The binder covered a surface of bacterial NusG, a transcription termination/antitermination protein, centered on a loop rich in phenylalanine and proline. Beside the loop lay strands and a helix that offered more hydrophobic side chains, with acidic residues and exposed backbone around the edges.

Target sequence: MSTVRARGREFLTMTMRWYAVQTLSGSEEKAVAALRQRVELHSLGPRFGRILVPSETVIDPKTKRKQTRRFFPGYVLVEMTLDNATFHLVKNTPRITGFVGDARNPSPVPNAEVDKITKMIAGDEDEAPRPVVDFEVGEEVRLTEGRYASMRGTIDEINEARGKVRVIINMFGRPVPTELSLHQIEKLQ

The starting design was a helical minibinder of 67 residues: QKEITLSDLFDLIFKRALKKIKSKKSRRRRRRAARYYLRSFSFFYKKLSRPERRPYRRFLSELKRFA

Structure prediction before any mutation:
């Protein structure tokens, strides 16, 4: 590790850094595909490293299918060397609107910060997808199906592993516990 | 060259998300957009330790106002 900031700047400038890149919402994968194609077309492959779409794979409790959820909707992380050629390549890619930060001098994201995200993603990739649980104990919910449809209840217990919740329904002053799947309840407005 | 933290990045992302939510023409569309961002952000938030959550707590609070 040589040098102080000024003399080491040329060395550090040739080092790949992570940049946050804004995309059209919902078009993150298409933007990355377009960027990869343009990188190859313009022979800039050596200036680019990894591209991350920070996400988690979960089980949709209603359909039981795998579903990808973005941590950063409308944004991707690109490992690249920043210069005039790479800057304009990224900015001119379809479905990319620009870099995050100063529009003419993008600010990099430190490797330590990106490592936090990589660890979150790696853990999810090594494990079976988990059910989506965006409810909390004590939260009031509305039932969407069954004999209690349209009624309100309070979540008493959540079993994330089984995708089940226990909801206490108030039946004319009488608490009635019932076990439901996550797709049978919804948050109140 | 100034570096940005994830907290700085999330602040920018969050302000863009709120702007998009507030620009929706109906209350139903605003609620749908808010729920989308809330779900995505909540997964990230829940993976953080309790001390690490502090910079992000206001983002959840603001999103919940629209959901």
């Amino acid at each position: 590790m040589s040098t102080v900031r000024a003399r080491g700047r040329e060395f550090l400038t040739m080092t790949m850094r992570w940049y946050a890149v804004q995309t059209l919402s919902g078009s993150e994968e298409k933007a990355v595909a377009a960027l990869r194609q343009r990188v190859e077309l313009h022979s800039l492959g050596p200036r680019f490293g990894r591209i991350l779409v920070p996400s988690e794979t979960v089980i949709d409790p209603k359909t039981k299918r795998k579903q990808t959820r973005r941590f950063f909707p409308g944004y991707v992380l690109v490992e690249m060397t920043l210069d005039n050629a790479t800057f304009h390549l990224v900015k001119n890619t379809p479905r990319i609107t620009g870099f995050v930060g100063d529009a003419r001098n993008p600010s990099p994201v430190p490797n330590a910060e990106v490592d936090k995200i990589t660890k979150m993603i790696a853990g999810d990739e090594d494990e079976a997808p988990r059910p989506v649980v965006d409810f909390e104990v004590g939260e009031e919910v509305r039932l969407t199906e069954g004999r209690y449809a349209s009624m309100r209840g309070t979540i008493d217990e959540i079993n994330e592993a089984r995708g089940k919740v226990r909801v206490i329904i108030n039946m004319f002053g009488r608490p009635v516990p019932t076990e439901l799947s996550l797709h049978q309840i919804e948050k109140l407005q | 060259q100034k570096e940005i933290t994830l907290s700085d990045l999330f602040d920018l992302i969050f302000k863009r998300a709120l702007k998009k939510i507030k620009s929706k023409k109906s209350r139903r569309r605003r609620r749908r957009a808010a729920r989308y961002y809330l779900r995505s952000f909540s997964f990230f938030y829940k993976k953080l330790s309790r001390p690490e959550r502090r910079p992000y707590r206001r983002f959840l609070s603001e999103l919940k106002r629209f959901a």

All structures and effects described here came from computation, and none was measured by experiment. Each round applied changes to the best binder so far, called the incumbent, and was judged against it.

Round 1 made Phe43Ser and Lys47Arg in the binder's second helix, and predicted affinity rose. Ser43 gave up the ring's contact with target Arg69 but formed a hydrogen bond to target Glu56. Arg47 kept the lysine's salt bridge to Glu56 and also reached target Asp124 and the backbone of Met120. Arginine's broad charged group probably suited this acidic edge, though neither change was tested alone. Both were carried forward.

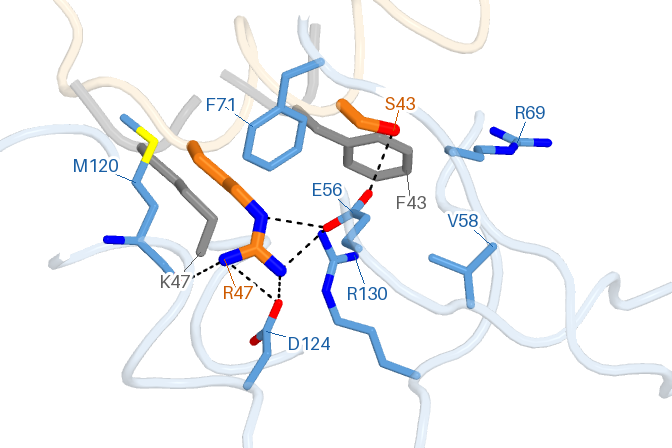
Phe43Ser and Lys47Arg, with old side chains in gray, new ones in orange and target residues, including Glu56, Met120 and Asp124, in blue. These views use one predicted model apiece and draw its polar contacts as dashes; some don't hold up in repeat predictions, and the text doesn't count them.

In round 2, Tyr36Ala with Phe44Lys was computed to be unfavorable. Phe44 had nestled among target Phe71, Phe72 and Met120. Of these, lysine kept only Phe71, and it brought a positive charge near target Arg69, plausibly a poor trade despite a new backbone hydrogen bond. Ala36 lost a faint contact with target Pro73, and the binder shifted position.

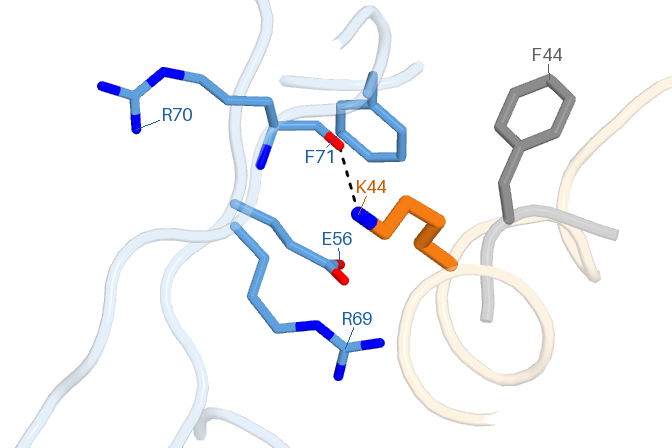
Phe44Lys near target Arg69, Arg70 and Phe71, with the old binder overlaid on the new pose.

Round 3 introduced Phe41Ile and Lys46Arg, which were predicted to strengthen binding. Ile41 let go of target Pro73. Arg46 exchanged a hydrogen bond to the backbone of target Val133 for a salt bridge with target Glu160, which may have outweighed its closeness to the positive target Arg69. Both changes entered the incumbent.

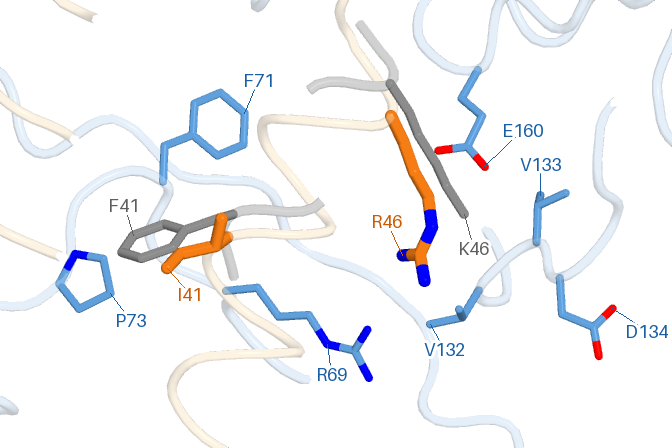
Lys46Arg and Phe41Ile with target Arg69, Pro73, Val133 and Glu160.

Ile4Leu and Leu38Tyr, in round 4, underperformed in silico. In the binder's N-terminal loop, Leu4 met target Val100 and Val109 and paired with the backbone of Pro108, just as isoleucine had. Position 38 had no lasting contact either way. Binder Thr5 slipped off target Glu113, but the contacts explained little.

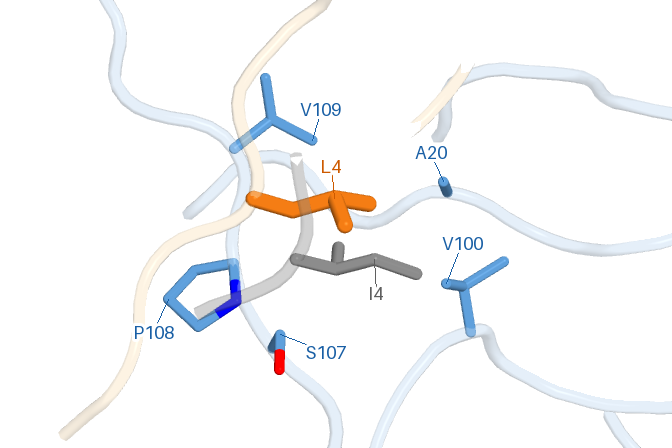
Ile4Leu beside target Val100, Pro108 and Val109.

Round 5 tried Phe10Met and Tyr36Arg, and predicted affinity fell. Methionine, in the first helix, still touched target Phe72, though perhaps less effectively than an aromatic ring. Arg36 lost the tyrosine's glancing contact with target Pro73.

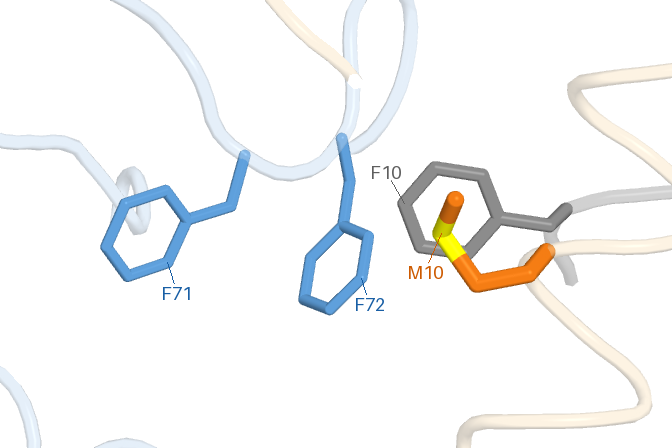
Phe10Met beside target Phe71 and Phe72.

With Thr5Glu and Ile13Met, the round 6 design was expected to be a weaker binder. Met13 retained target Phe72, Pro73 and Tyr75, while Glu5 stayed against target Glu113. Setting one acid beside another may have been costly, and binder Leu12 also parted from target Val100.

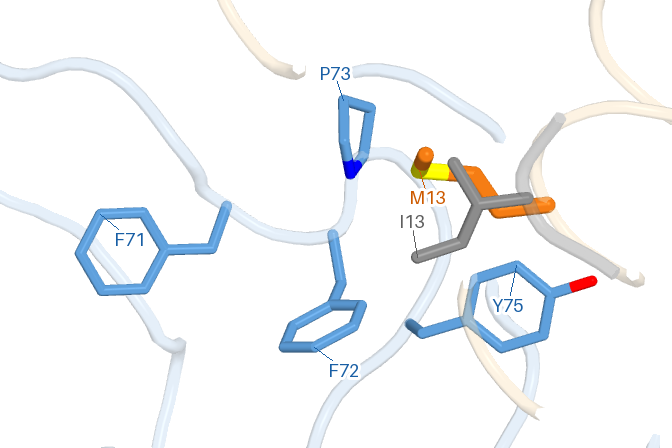
Ile13Met with target Phe72, Pro73 and Tyr75.

Round 7 paired Ile41His with Phe44Tyr and was computed to be unfavorable. Tyr44 kept the phenylalanine's neighbors, target Phe71, Phe72 and Met120, and position 41 made no persistent contact before or after. Both changes added polarity, but the contacts showed no clear cause.

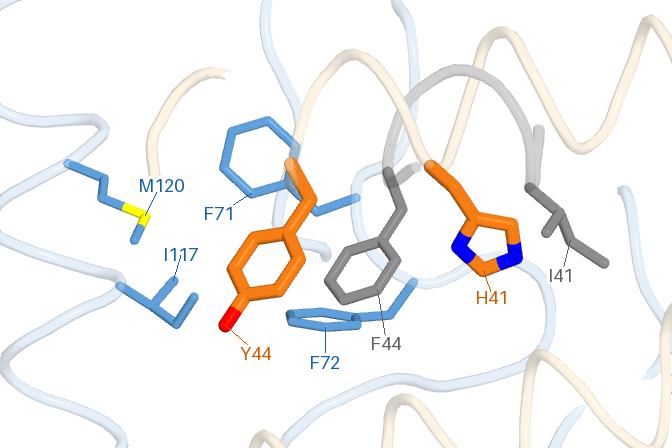
Phe44Tyr and Ile41His with target Phe71, Phe72, Ile117 and Met120.

Lys20Glu and Arg47Tyr, in round 8, were predicted to weaken binding. Tyr47 could hydrogen-bond to target Glu56 and lean on Met120, but its neutral side chain gave up the salt bridges to target Glu56 and Asp124. Glu20 lost the lysine's hydrogen bond to target Ser25. Either loss could have contributed.

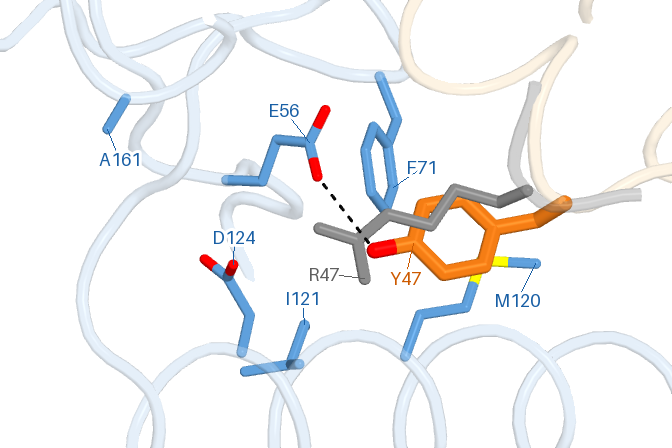
Arg47Tyr among target Glu56, Phe71, Met120 and Asp124.

Round 9 combined Glu3Ile with Phe44Tyr, and predicted affinity was essentially unchanged, so the incumbent stayed. Ile3 remained against target Pro110 but lost the salt bridge to target Arg17. Tyr44 kept its hydrophobic partners and added target Ile117. Either both changes were tolerated or their effects cancelled, so the tyrosine could not simply be blamed for round 7.

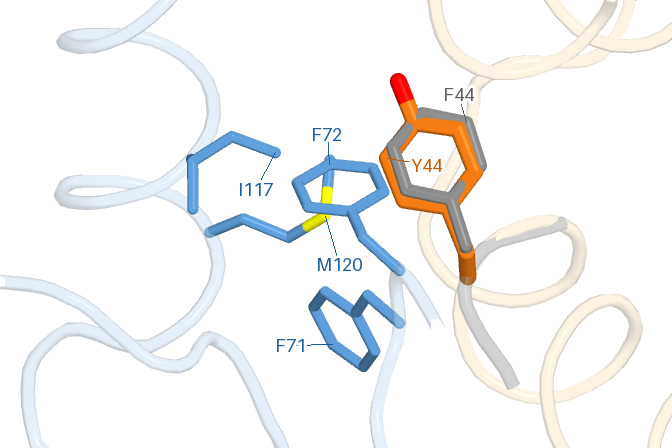
Phe44Tyr among target Phe71, Phe72, Ile117 and Met120.

In round 10, Lys20Ala and Arg47Leu underperformed the incumbent in silico. Ala20 no longer reached target Ser25, and Leu47 held on to target Met120 alone, abandoning Glu56 and Asp124. Binder Phe10 also came away from target Phe72. As in round 8, hydrophobic contact seemed unable to replace the lost polar bonds.

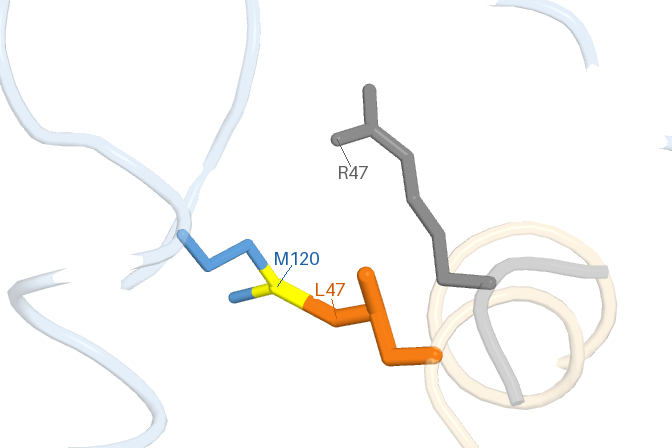
Arg47Leu beside target Met120, with the old binder overlaid on the new pose.

Round 11 brought Glu3Phe and Leu48Thr, and predicted affinity dropped. Phe3 lay against target Pro108 and Pro110 but could not pair with target Arg17. The small, polar Thr48 only grazed target Met120, where leucine had rested. Since round 9 had lost the same salt bridge without net cost, poorer cover of Met120 was a plausible cause.

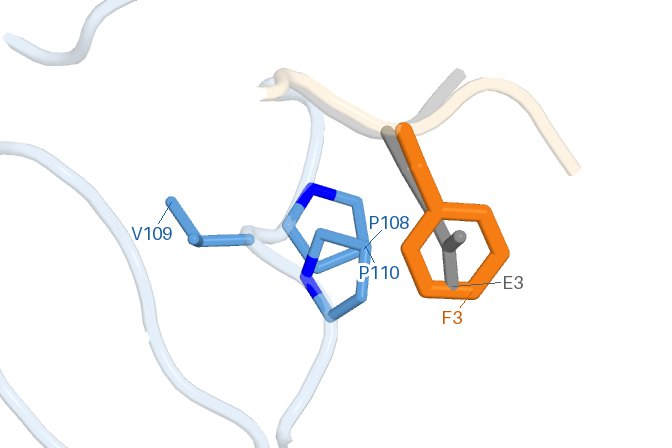
Glu3Phe by target Pro108, Val109 and Pro110, with the old binder overlaid on the new pose.

Round 12 made Thr5Tyr, Phe10Ile, Arg16Ser and Arg47Ile, a set computed to be strongly unfavorable. Arg16 had lain along target Gln22 and hydrogen-bonded to the backbone of target Thr23 and Gly74, and the short serine reached none of them. Ile47 kept target Met120 but no salt bridge. Tyr5 added target Pro110, and Ile10 still met target Phe72. The binder shifted, perhaps because both helices had lost a polar anchor.

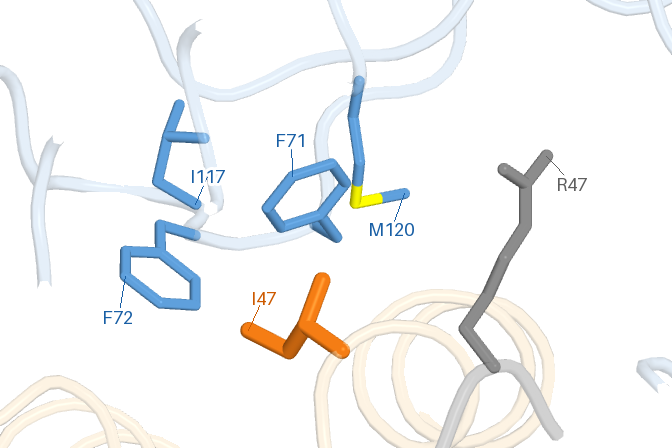
Arg47Ile near target Phe71, Ile117 and Met120, with the old binder overlaid on the new pose.

After Leu6Thr, Arg16Phe, Lys20Thr and Arg53Met in round 13, predicted affinity fell steeply. Thr6 gained a hydrogen bond to target Glu113 but surrendered leucine's hydrophobic contacts with target Phe72 and Ile117. Phe16 stayed by target Gln22, yet its ring could not supply arginine's hydrogen bonds to the backbone. Thr20 lost target Ser25, and Met53 lost a marginal contact with target Ile158. The cost could not be assigned to any one change.

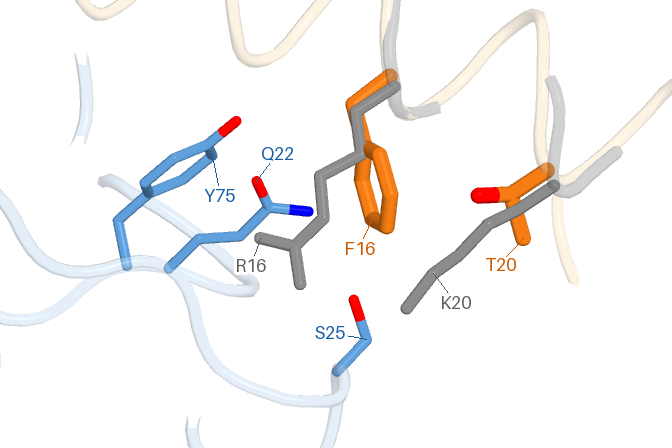
Arg16Phe and Lys20Thr near target Gln22, Ser25 and Tyr75, with the old binder overlaid on the new pose.

Round 14, with Leu6Arg and Arg16Lys, gave a design expected to be a much weaker binder. Arg6 formed a salt bridge with target Glu113, but left target Phe72 and sat near the positive target Lys116. Lys16 preserved the charge yet only brushed target Thr23 and Gly74. This suggested that arginine's reach and hydrogen-bonding geometry counted at position 16, beyond charge alone.

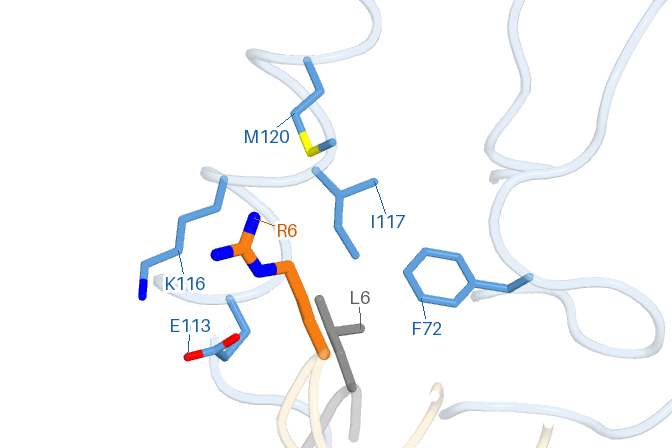
Leu6Arg among target Phe72, Glu113, Lys116 and Ile117.

Gln1Phe and Tyr36Trp, in round 15, were predicted to weaken binding greatly. Both rings firmed up faint contacts, Phe1 with target Asn105 and Trp36 with target Pro73. However, binder Leu9 lost target Ala20, and binder Ser40 lost its hydrogen bond to the backbone of target Arg70. The added bulk may have disturbed the fit, though the contacts did not fully explain so large a decline.

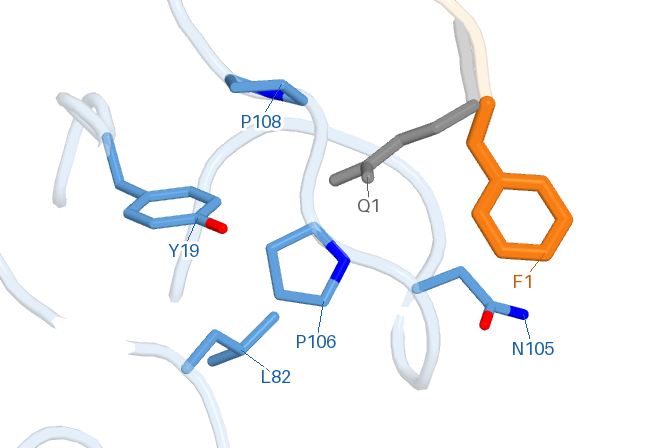
Gln1Phe near target Asn105, Pro106 and Pro108.

Round 16 tested Glu3Tyr and Arg46Glu, which underperformed in silico. Like phenylalanine earlier, Tyr3 traded the salt bridge to target Arg17 for contact with Pro108, and again binder Ile4 and Thr5 lost target Val109 and Glu113, respectively. An aromatic ring here may have unsettled the loop. Reversing the charge at position 46 also removed the salt bridge to target Glu160.

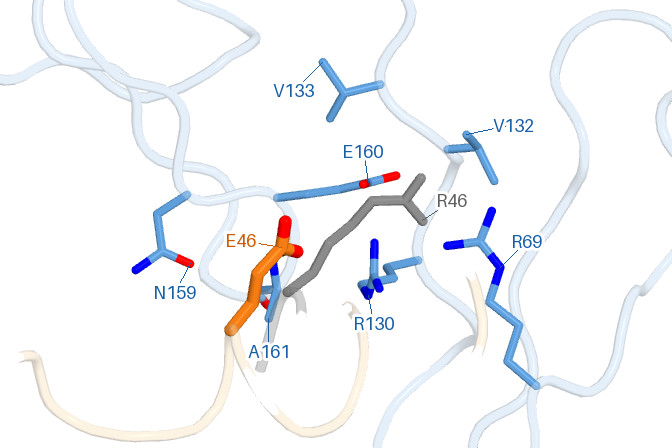
Arg46Glu with target Arg69, Arg130, Glu160 and Ala161.

In round 17, Leu9Ile and Arg47Gln lowered predicted affinity. Isoleucine, branched nearer the backbone, kept target Ala20 and Phe72 but missed Tyr75. The neutral Gln47 touched target Met120 without engaging Glu56 or Asp124, again consistent with a preference for positive charge there.

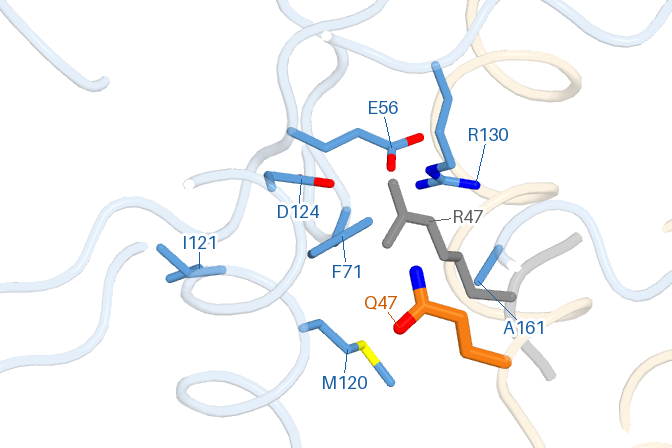
Arg47Gln with target Glu56, Met120 and Asp124.

Round 18 made Lys2Pro, Ile13Val, Ser40Asn and Lys64Arg, and the design outperformed the incumbent in silico. Pro2 preserved the backbone hydrogen bond to target Ser107 and may have stiffened the loop. Val13 kept target Phe72 and Tyr75 while releasing Pro73. Asn40 retained serine's contacts with target Pro73 and the Arg70 backbone and added Arg69. In the third helix, Arg64 made a salt bridge with target Glu136, where lysine had had no stable partner. All four changes were kept, with their separate contributions unresolved.

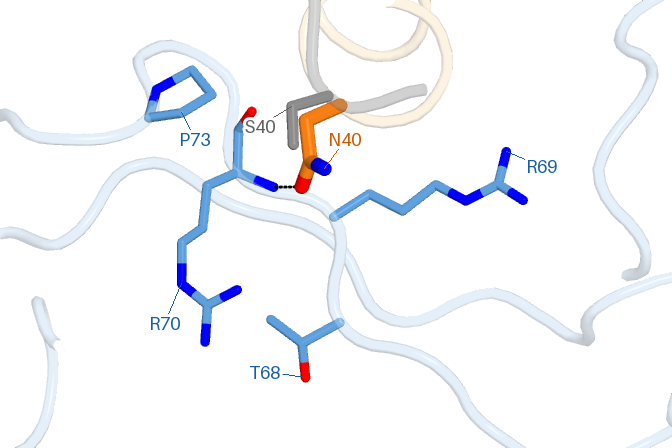
Ser40Asn beside target Arg69, Arg70 and Pro73.

The best design overall carried the changes of rounds 1, 3 and 18. Its interface was modelled with confidence, and it was expected to be a far stronger binder than the starting design.

Final sequence: QPEITLSDLFDLVFKRALKKIKSKKSRRRRRRAARYYLRNISSFYRRLSRPERRPYRRFLSELRRFA

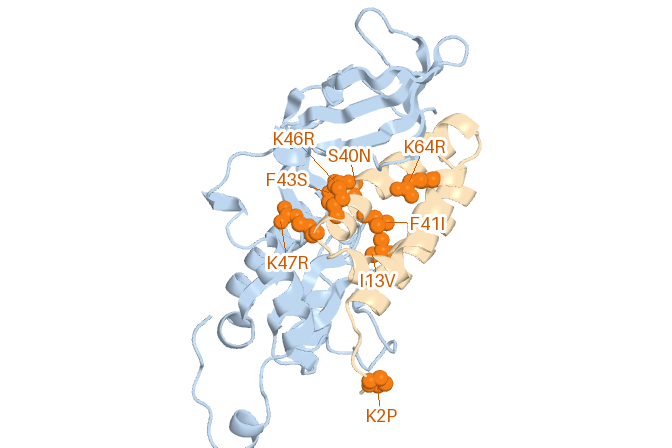
The final complex, with the target in pale blue, the binder in pale orange and side chains that differ from the start as orange spheres.

Taken together, and with the caution that every change had company, the predictions favored a hydrophobic center. Binder Leu6, Leu9, Phe10 and a branched aliphatic residue at position 13 gathered around target Phe72, while an aromatic ring at 44 and leucine at 48 covered target Met120. Binder Ile4 held the N-terminal loop along target Pro108 and Val109.

Around that center, the predictions favored specific polar partners: arginine at binder position 16 for the backbone of target Thr23 and Gly74, asparagine or serine at 40 for the backbone of target Arg70, serine at 43 for target Glu56, and arginine at 47 to span target Glu56 and Asp124. Arginines at 46 and 64 found outlying acids, target Asp134 and Glu136 in the final model. The predictions disfavored designs with polar or charged residues at binder position 6, lysine at 44, neutral residues at 47, acids at 5, 20 or 46, any tested replacement of Arg16 or Tyr36, or aromatic rings at 1 or 3.